Client: My target is a TfoX N-terminal domain-containing protein from Salinigranum, possibly just one domain of it.

Target sequence: MNPNTDESQQALRRAVDDLVMEWPGVSRKVMFGCPSYVADGVLFAVVSEQGLSLTRLTETQRARLERSHAVEPFEAGGRLVRKWATVRVEPTGLSPVERALRQSYEAAVV

Starting minibinder, 74 residues: MLSPAERERQRRVYKRAVELMDRKADARARSGDPAGRREARRLRRELDRLFRRYPEYADGAYLFMRLVLKDSAQ

Here is the predicted structure of the unmutated complex.
Amino acid sequence: MNPNTDESQQALRRAVDDLVMEWPGVSRKVMFGCPSYVADGVLFAVVSEQGLSLTRLTETQRARLERSHAVEPFEAGGRLVRKWATVRVEPTGLSPVERALRQSYEAAVV
Amino acid sequence: MLSPAERERQRRVYKRAVELMDRKADARARSGDPAGRREARRLRRELDRLFRRYPEYADGAYLFMRLVLKDSAQ
């Protein structure tokens, strides 16, 4: 609803931090201005102006998320990264996507 | 805080960075060819200039763009 403010992105980043930073092996680094979440060296989530991007979902897991959320590819300067399942969520709306976020993380840690 | 103009600028920097990284990757695939090595070095210098002009995007940029390119090949 208000996806393009710095304040909104920071609030989403903090909410994602509160959820995932306690998971084994997780670190956050800023890459290209985007909070990016890595587990055991593998990227599994990105917070950006586009919302929350989950980078490791299987097609089945993506389809399940699509039943409740509009999922779009991540756009990088006109290039669509379909694998990066991107949803617009408010910081208070992370609970419904927590399953998908954990699924992406689990794929990163094998 | 990003204004509409700043968001458009960020999008253009993304597009340019991805384009340069893609071309650089192609040139590096030809690294046994002196022309390919020269082109890769030239493209690296263009990327360096881009990130010097927009330093807010420089941190982790090469890694991020590599991941973008890797995952967009699907």
């Amino acid at each position: 609803m208000n996806p393009n403010t710095d304040e909104s992105q920071q609030a989403l980043r903090r909410a994602v931090d509160d959820l995932v930073m306690e998971w084994p092996g997780v670190s956050r680094k800023v890459m290209f201005g985007c909070p990016s979440y890595v587990a055991d060296g593998v990227l599994f989530a990105v917070v950006s102006e586009q919302g929350l991007s989950l980078t490791r979902l299987t097609e089945t897991q993506r389809a399940r998320l699509e039943r409740s959320h509009a999922v779009e590819p991540f756009e990088a300067g006109g290039r669509l990264v379909r694998k990066w399942a991107t949803v617009r969520v408010e910081p208070t709306g992370l609970s419904p996507v927590e399953r998908a976020l954990r699924q992406s993380y689990e794929a990163a840690v094998v | 805080m990003l204004s509409p103009a700043e968001r458009e600028r960020q999008r253009r920097v993304y597009k340019r960075a991805v384009e340069l990284m893609d071309r650089k990757a192609d040139a590096r695939a030809r690294s046994g060819d002196p022309a390919g090595r020269r082109e890769a070095r030239r493209l690296r210098r263009e990327l360096d200039r881009l990130f010097r002009r927009y330093p807010e995007y420089a941190d982790g940029a090469y890694l991020f763009m590599r991941l973008v390119l890797k995952d967009s090949a699907q």

What is the site like?

Consultant: The target offers a hydrophobic patch, including Met31, Phe32, Leu43 and Trp84, bordered by positively charged Arg79 and Lys83. The binder covers it mainly with helices 1 and 3. All structures and binding outcomes here are computed predictions, not measurements.

Client: What's the binding outcome of Ala61→Glu in the binder?

Consultant: A large predicted reduction against the baseline, the best design so far, which is currently the start. Ala61 in helix 3 only grazes target Phe32, and the variant has no reliable pose. A longer, charged side chain probably fits poorly beside that ring.

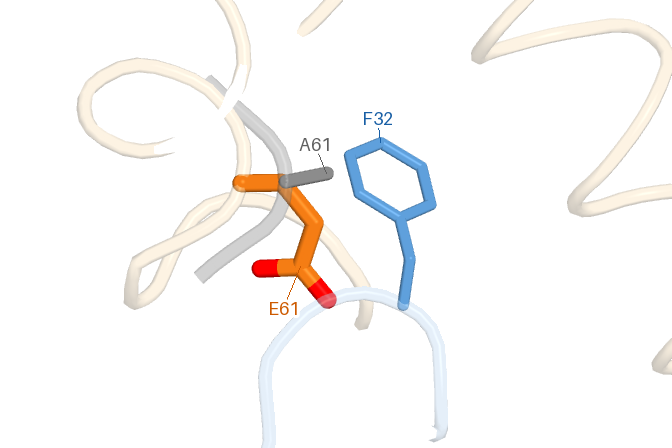
Ala61→Glu near target Phe32, with the old side chain gray, the new one orange and target residues blue. In every panel, a dashed line is a polar contact in that particular model; the text counts only contacts that most of the models share.

Client: Does Asp71→Arg make a better or a worse binder?

Consultant: A far worse one, as modelled. Asp71 in helix 3 rests against target Lys83 and hydrogen-bonds to Trp84. Arginine yields no convincing pose, perhaps because it brings bulk and positive charge beside the lysine.

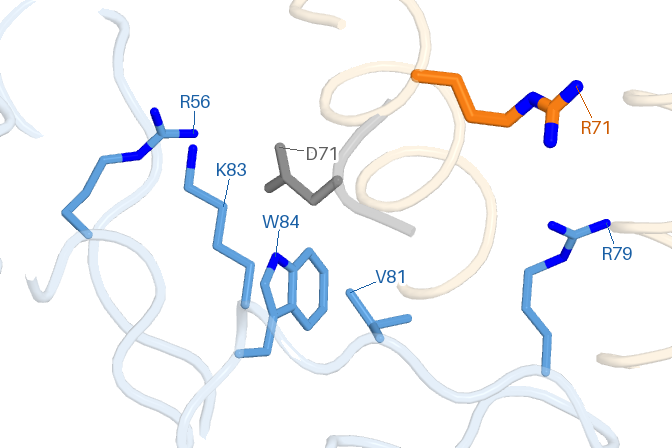
Asp71→Arg laid onto the earlier pose, with target Arg56, Arg79, Val81, Lys83 and Trp84.

Client: Which binds more tightly, Leu67→Ile/Val68→Ala or the baseline?

Consultant: The baseline, by a wide predicted margin. In helix 3, Leu67 meets target Leu43, while Val68 meets Ala76 and Trp84. The variant cannot be placed reliably. Alanine may leave a hydrophobic gap, but this pair doesn't separate the edits.

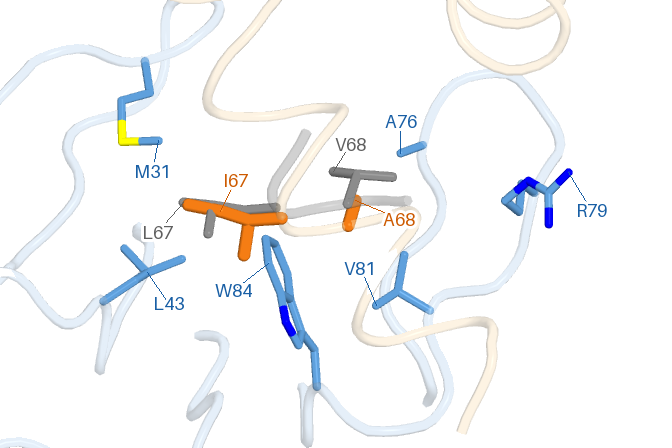
Leu67→Ile/Val68→Ala with target Met31, Leu43, Ala76 and Trp84.

Client: What's the outcome of Asp71→Tyr?

Consultant: A large drop in predicted binding. No dependable pose remains. Replacing a small acid with a bulky ring presumably disrupts the fit at target Lys83 and Trp84.

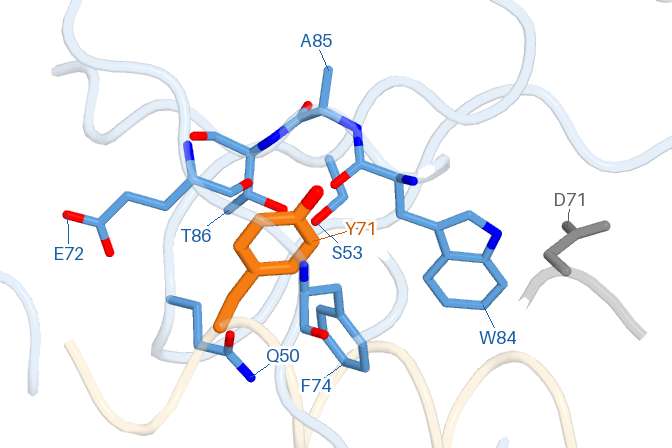
Asp71→Tyr laid onto the earlier pose, with target residues including Phe74 and Trp84.

Client: Is Phe51→Met/Leu69→Tyr better or worse?

Consultant: Worse, by prediction. Phe51 in helix 2 lies against target Phe32, and Leu69 in helix 3 against Arg79. The variant's pose is too uncertain to show which edit matters.

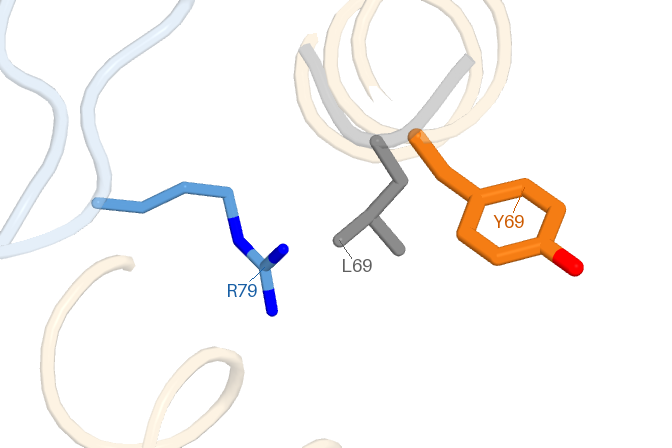
Leu69→Tyr beside target Arg79.

Client: Compare Asp22→Ser with the baseline: which binds more tightly?

Consultant: The variant is predicted to, and becomes the baseline. Asp22 in helix 1 forms a salt bridge with target Arg79. Serine instead hydrogen-bonds to Arg79 and the backbone of Gly77, suggesting that a small hydroxyl suits this edge. The pose shifts too: binder Arg11 pairs with target Asp6, while binder Val13 leaves Phe32.

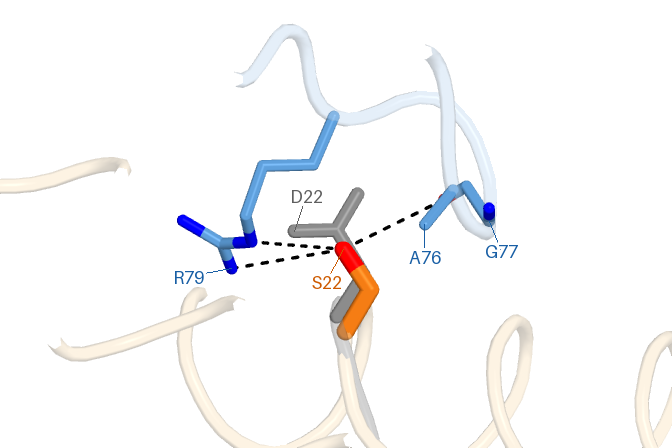
Asp22→Ser, the old binder laid onto the new pose, with target Ala76, Gly77 and Arg79.

Client: What does Leu63→Arg/Leu67→Ile do to binding?

Consultant: It gives a large predicted improvement, and both edits carry forward. Both helix 3 leucines touch target Met31 in the baseline. Arg63 has no stable partner, while Ile67 keeps the contact with target Leu43. These contacts don't explain the gain, and neither edit can take sole credit.

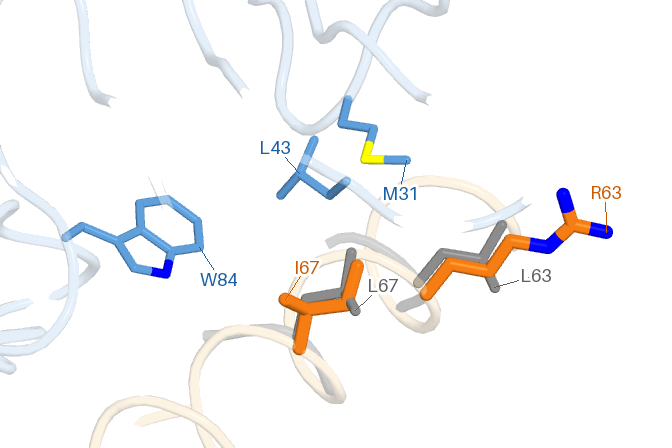
Leu63→Arg/Leu67→Ile with target Met31, Leu43 and Trp84.

Client: Does Asp71→Glu make it better or worse?

Consultant: Worse, as computed. Asp71 now has a salt bridge to target Lys83 alongside its hydrogen bond to Trp84. Glutamate loses both and touches Val81 instead. The charge is unchanged, so the extra length seems to misplace the acid in this variant.

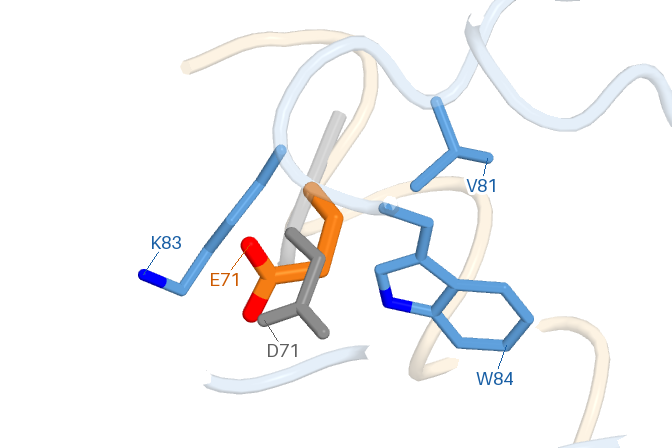
Asp71→Glu with target Val81, Lys83 and Trp84.

Client: Which holds the target more tightly, Arg7→His or the baseline?

Consultant: The baseline is expected to. Arg7 in helix 1 forms a salt bridge with target Asp6 and touches target Gln10. Histidine, shorter and mostly neutral, keeps neither contact, which may account for the decline.

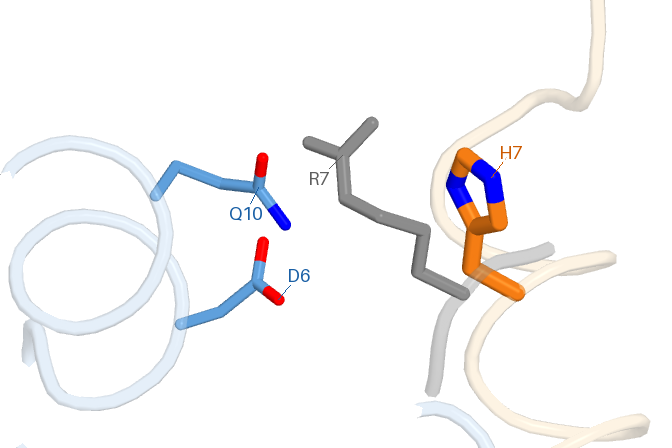
Arg7→His with target Asp6 and Gln10.

Client: What's the binding outcome of Val18→Ala?

Consultant: A predicted improvement, so it joins the baseline. Val18 in helix 1 touches target Ala76, whereas alanine touches both Ala76 and Phe32. The smaller side chain may let the helix settle closer. Binder Arg11 also gains a salt bridge with target Glu49, though a few other helix 1 contacts lapse.

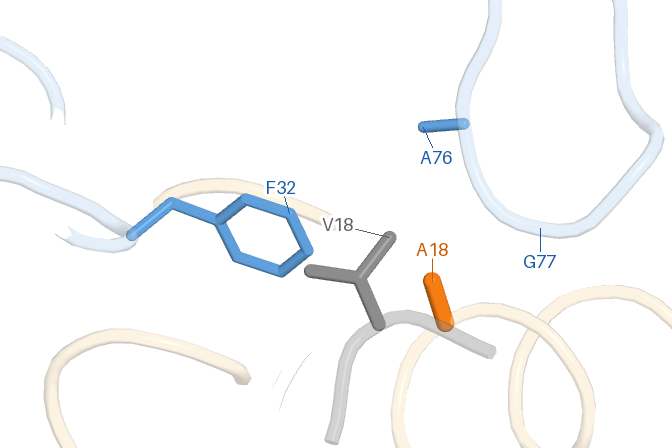
Val18→Ala with target Phe32, Ala76 and Gly77.

Client: Is the binder better or worse with Gln10→Arg?

Consultant: Neither; predicted binding stays comparable, and the baseline stands. The binder's Gln10, in helix 1, brushes target Gly33. Arginine makes fuller contact there, apparently to little effect.

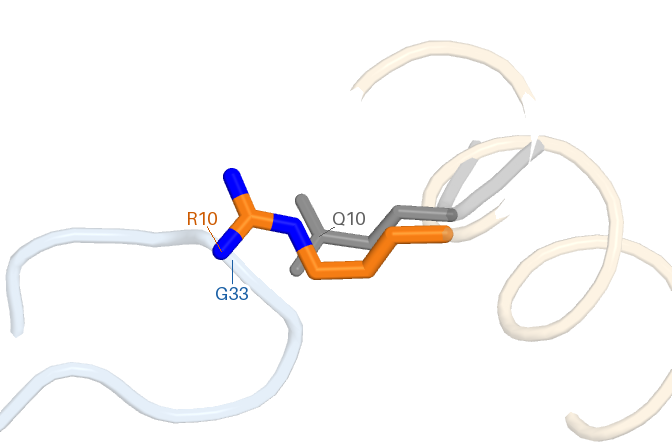
Gln10→Arg beside target Gly33.

Client: Between Ser22→Gln and the baseline, which binds more tightly?

Consultant: The baseline, by far, in the predictions. Glutamine still lies against target Arg79 but loses serine's hydrogen bonds. The pose shifts and binder Ala18 leaves target Phe32, suggesting that the longer side chain doesn't fit.

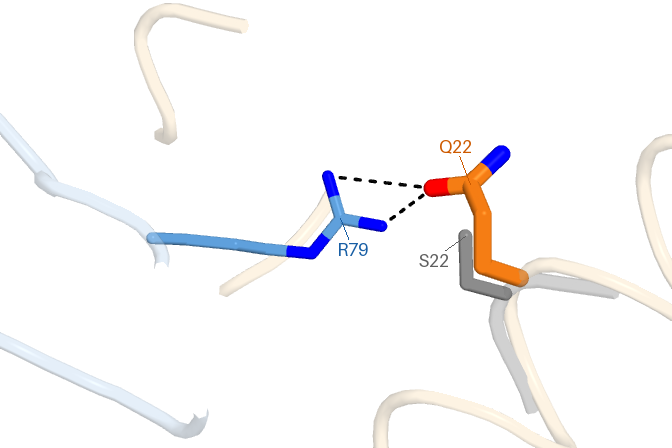
Ser22→Gln, the old binder laid onto the new pose, with target Arg79.

Client: What comes of Asp26→Met/Leu69→Gln?

Consultant: A large reduction in modelled binding. Asp26 in helix 1 forms a salt bridge with target Arg79, and Leu69 leans on the same residue. Methionine finds no lasting contact, and glutamine only skims the arginine. A looser hold on Arg79 is a plausible cause, though each edit's share is unknown.

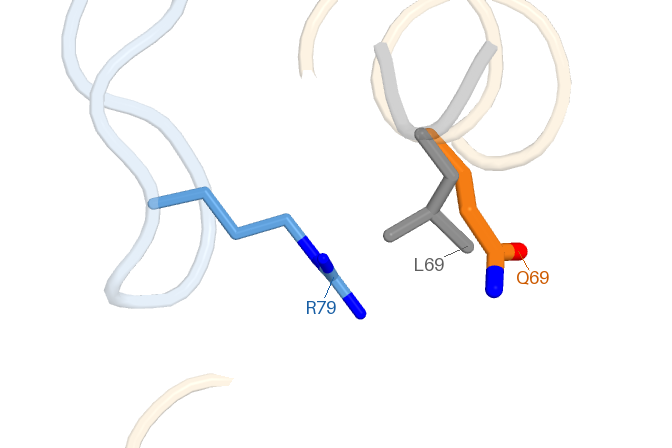
Leu69→Gln beside target Arg79.

Client: Does Arg7→Tyr/Asp71→Glu make a better or a worse binder?

Consultant: Neither; it is predicted to be comparable and isn't kept. Tyr7 trades the salt bridge for packing along target Asn4, Thr5 and Asp6, plus a hydrogen bond to Asn4's backbone. Glu71 here keeps the bond to target Trp84 and pairs with Arg56 and Lys83. Glutamate alone fares worse on an earlier baseline, so its effect may depend on context, or tyrosine may offset it.

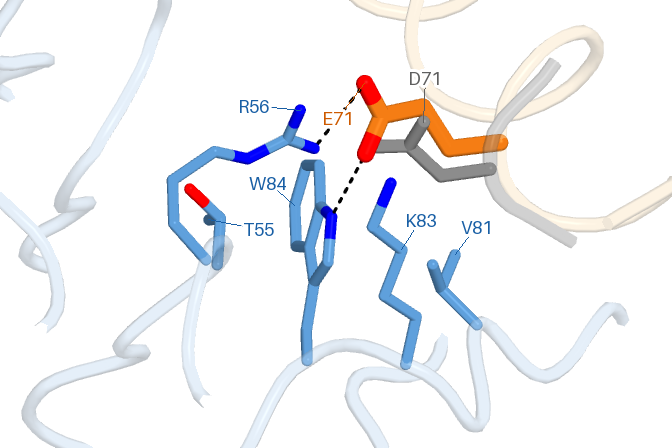
Asp71→Glu with target Arg56, Val81, Lys83 and Trp84.

Client: Compare Ser22→Glu/Leu69→Asp with the baseline: which is tighter?

Consultant: The baseline, by a large computed margin. Glu22 gives up the hydrogen bonds to target Arg79 and touches Gly78. Asp69 replaces leucine's packing with a salt bridge to Arg79. Opposite charge seems a poor substitute for close fit, although either edit could be responsible.

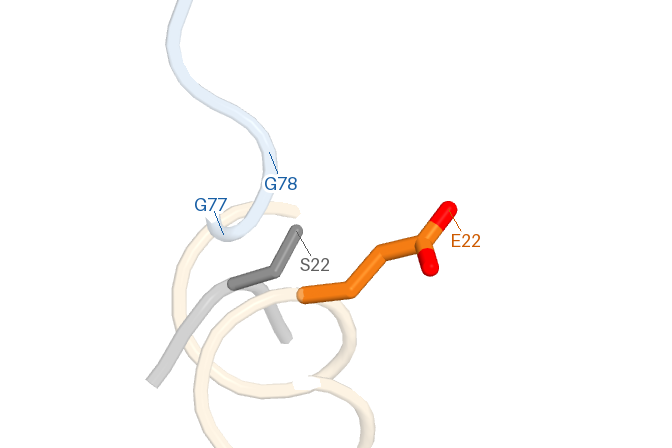
Ser22→Glu, the old binder laid onto the new pose, with target Gly77 and Gly78.

Client: What's the outcome of Arg7→Ser?

Consultant: No meaningful shift in predicted binding, so arginine stays. Serine replaces the salt bridge to target Asp6 with a hydrogen bond. Taken with histidine and tyrosine, this suggests that keeping contact near Asp6 matters more than positive charge.

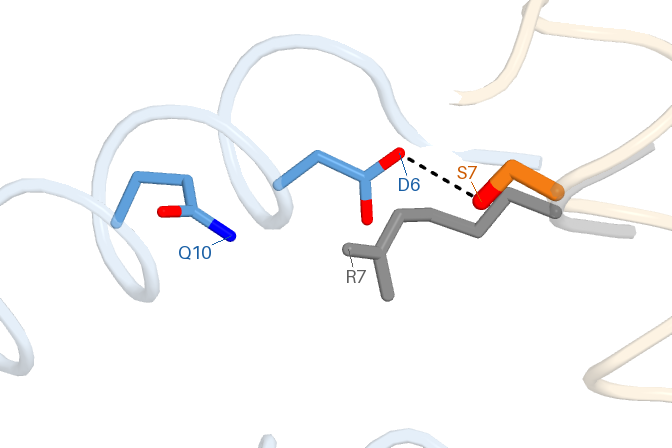
Arg7→Ser with target Asp6 and Gln10.

Client: Is Gly60→Trp better or worse?

Consultant: Worse, as predicted. Gly60 in helix 3 scarcely reaches target Phe32. Tryptophan adds packing against target Lys29 and Met31, but binder Val68 loses target Val81. The large ring may disturb how the helix sits.

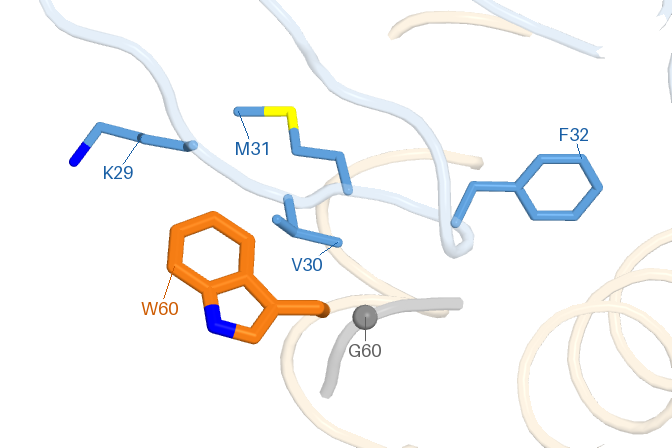
Gly60→Trp with target Lys29, Val30, Met31 and Phe32.

Client: Which design ranks best overall?

Consultant: The one carrying Val18→Ala/Asp22→Ser/Leu63→Arg/Leu67→Ile. It is predicted to bind far better than the start, with a confidently modelled interface.

Its sequence: MLSPAERERQRRVYKRAAELMSRKADARARSGDPAGRREARRLRRELDRLFRRYPEYADGAYRFMRIVLKDSAQ

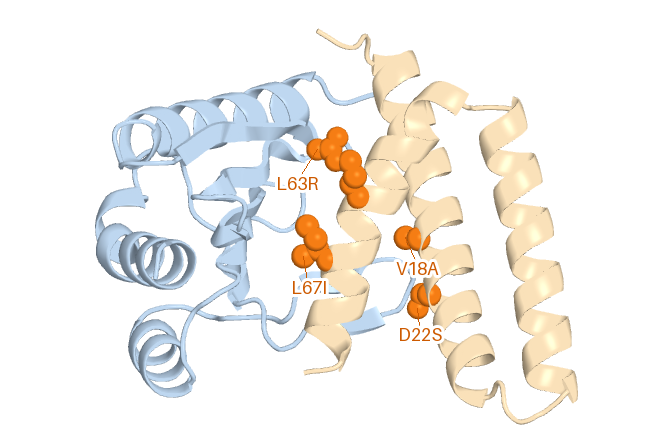
The whole final complex, with the target pale blue, the binder pale orange and side chains that differ from the start as orange spheres.

Client: What does this target want from a binder?

Consultant: The predictions favor a hydrophobic face on helix 3. Binder Phe64 contacts target Met31, Phe32, Val46, Phe74 and Trp84, flanked by the binder's Met65, Ile67 and Val68. From helix 1, Tyr14 and a small Ala18 cover target Phe32. Positions 14, 64 and 65 are never varied, so their importance is inferred from contacts. Arg63 is favored together with Ile67, despite sitting near the like charge of target Lys29.

At the rim, the predictions favor surrounding target Arg79 with hydrogen-bonding Ser22 and Ser72, acidic Asp26 and nonpolar Leu69. The binder's short, acidic Asp71 suits target Lys83 and Trp84, and its Arg11 pairs with target Glu49. Position 7 seems tolerant as long as it engages target Asp6.

They argue against bulk at binder position 60, glutamate at 61, longer side chains at 22, and arginine or tyrosine at 71. Shrinking Val68 or replacing Leu69 also looks risky, though that evidence comes only from paired edits.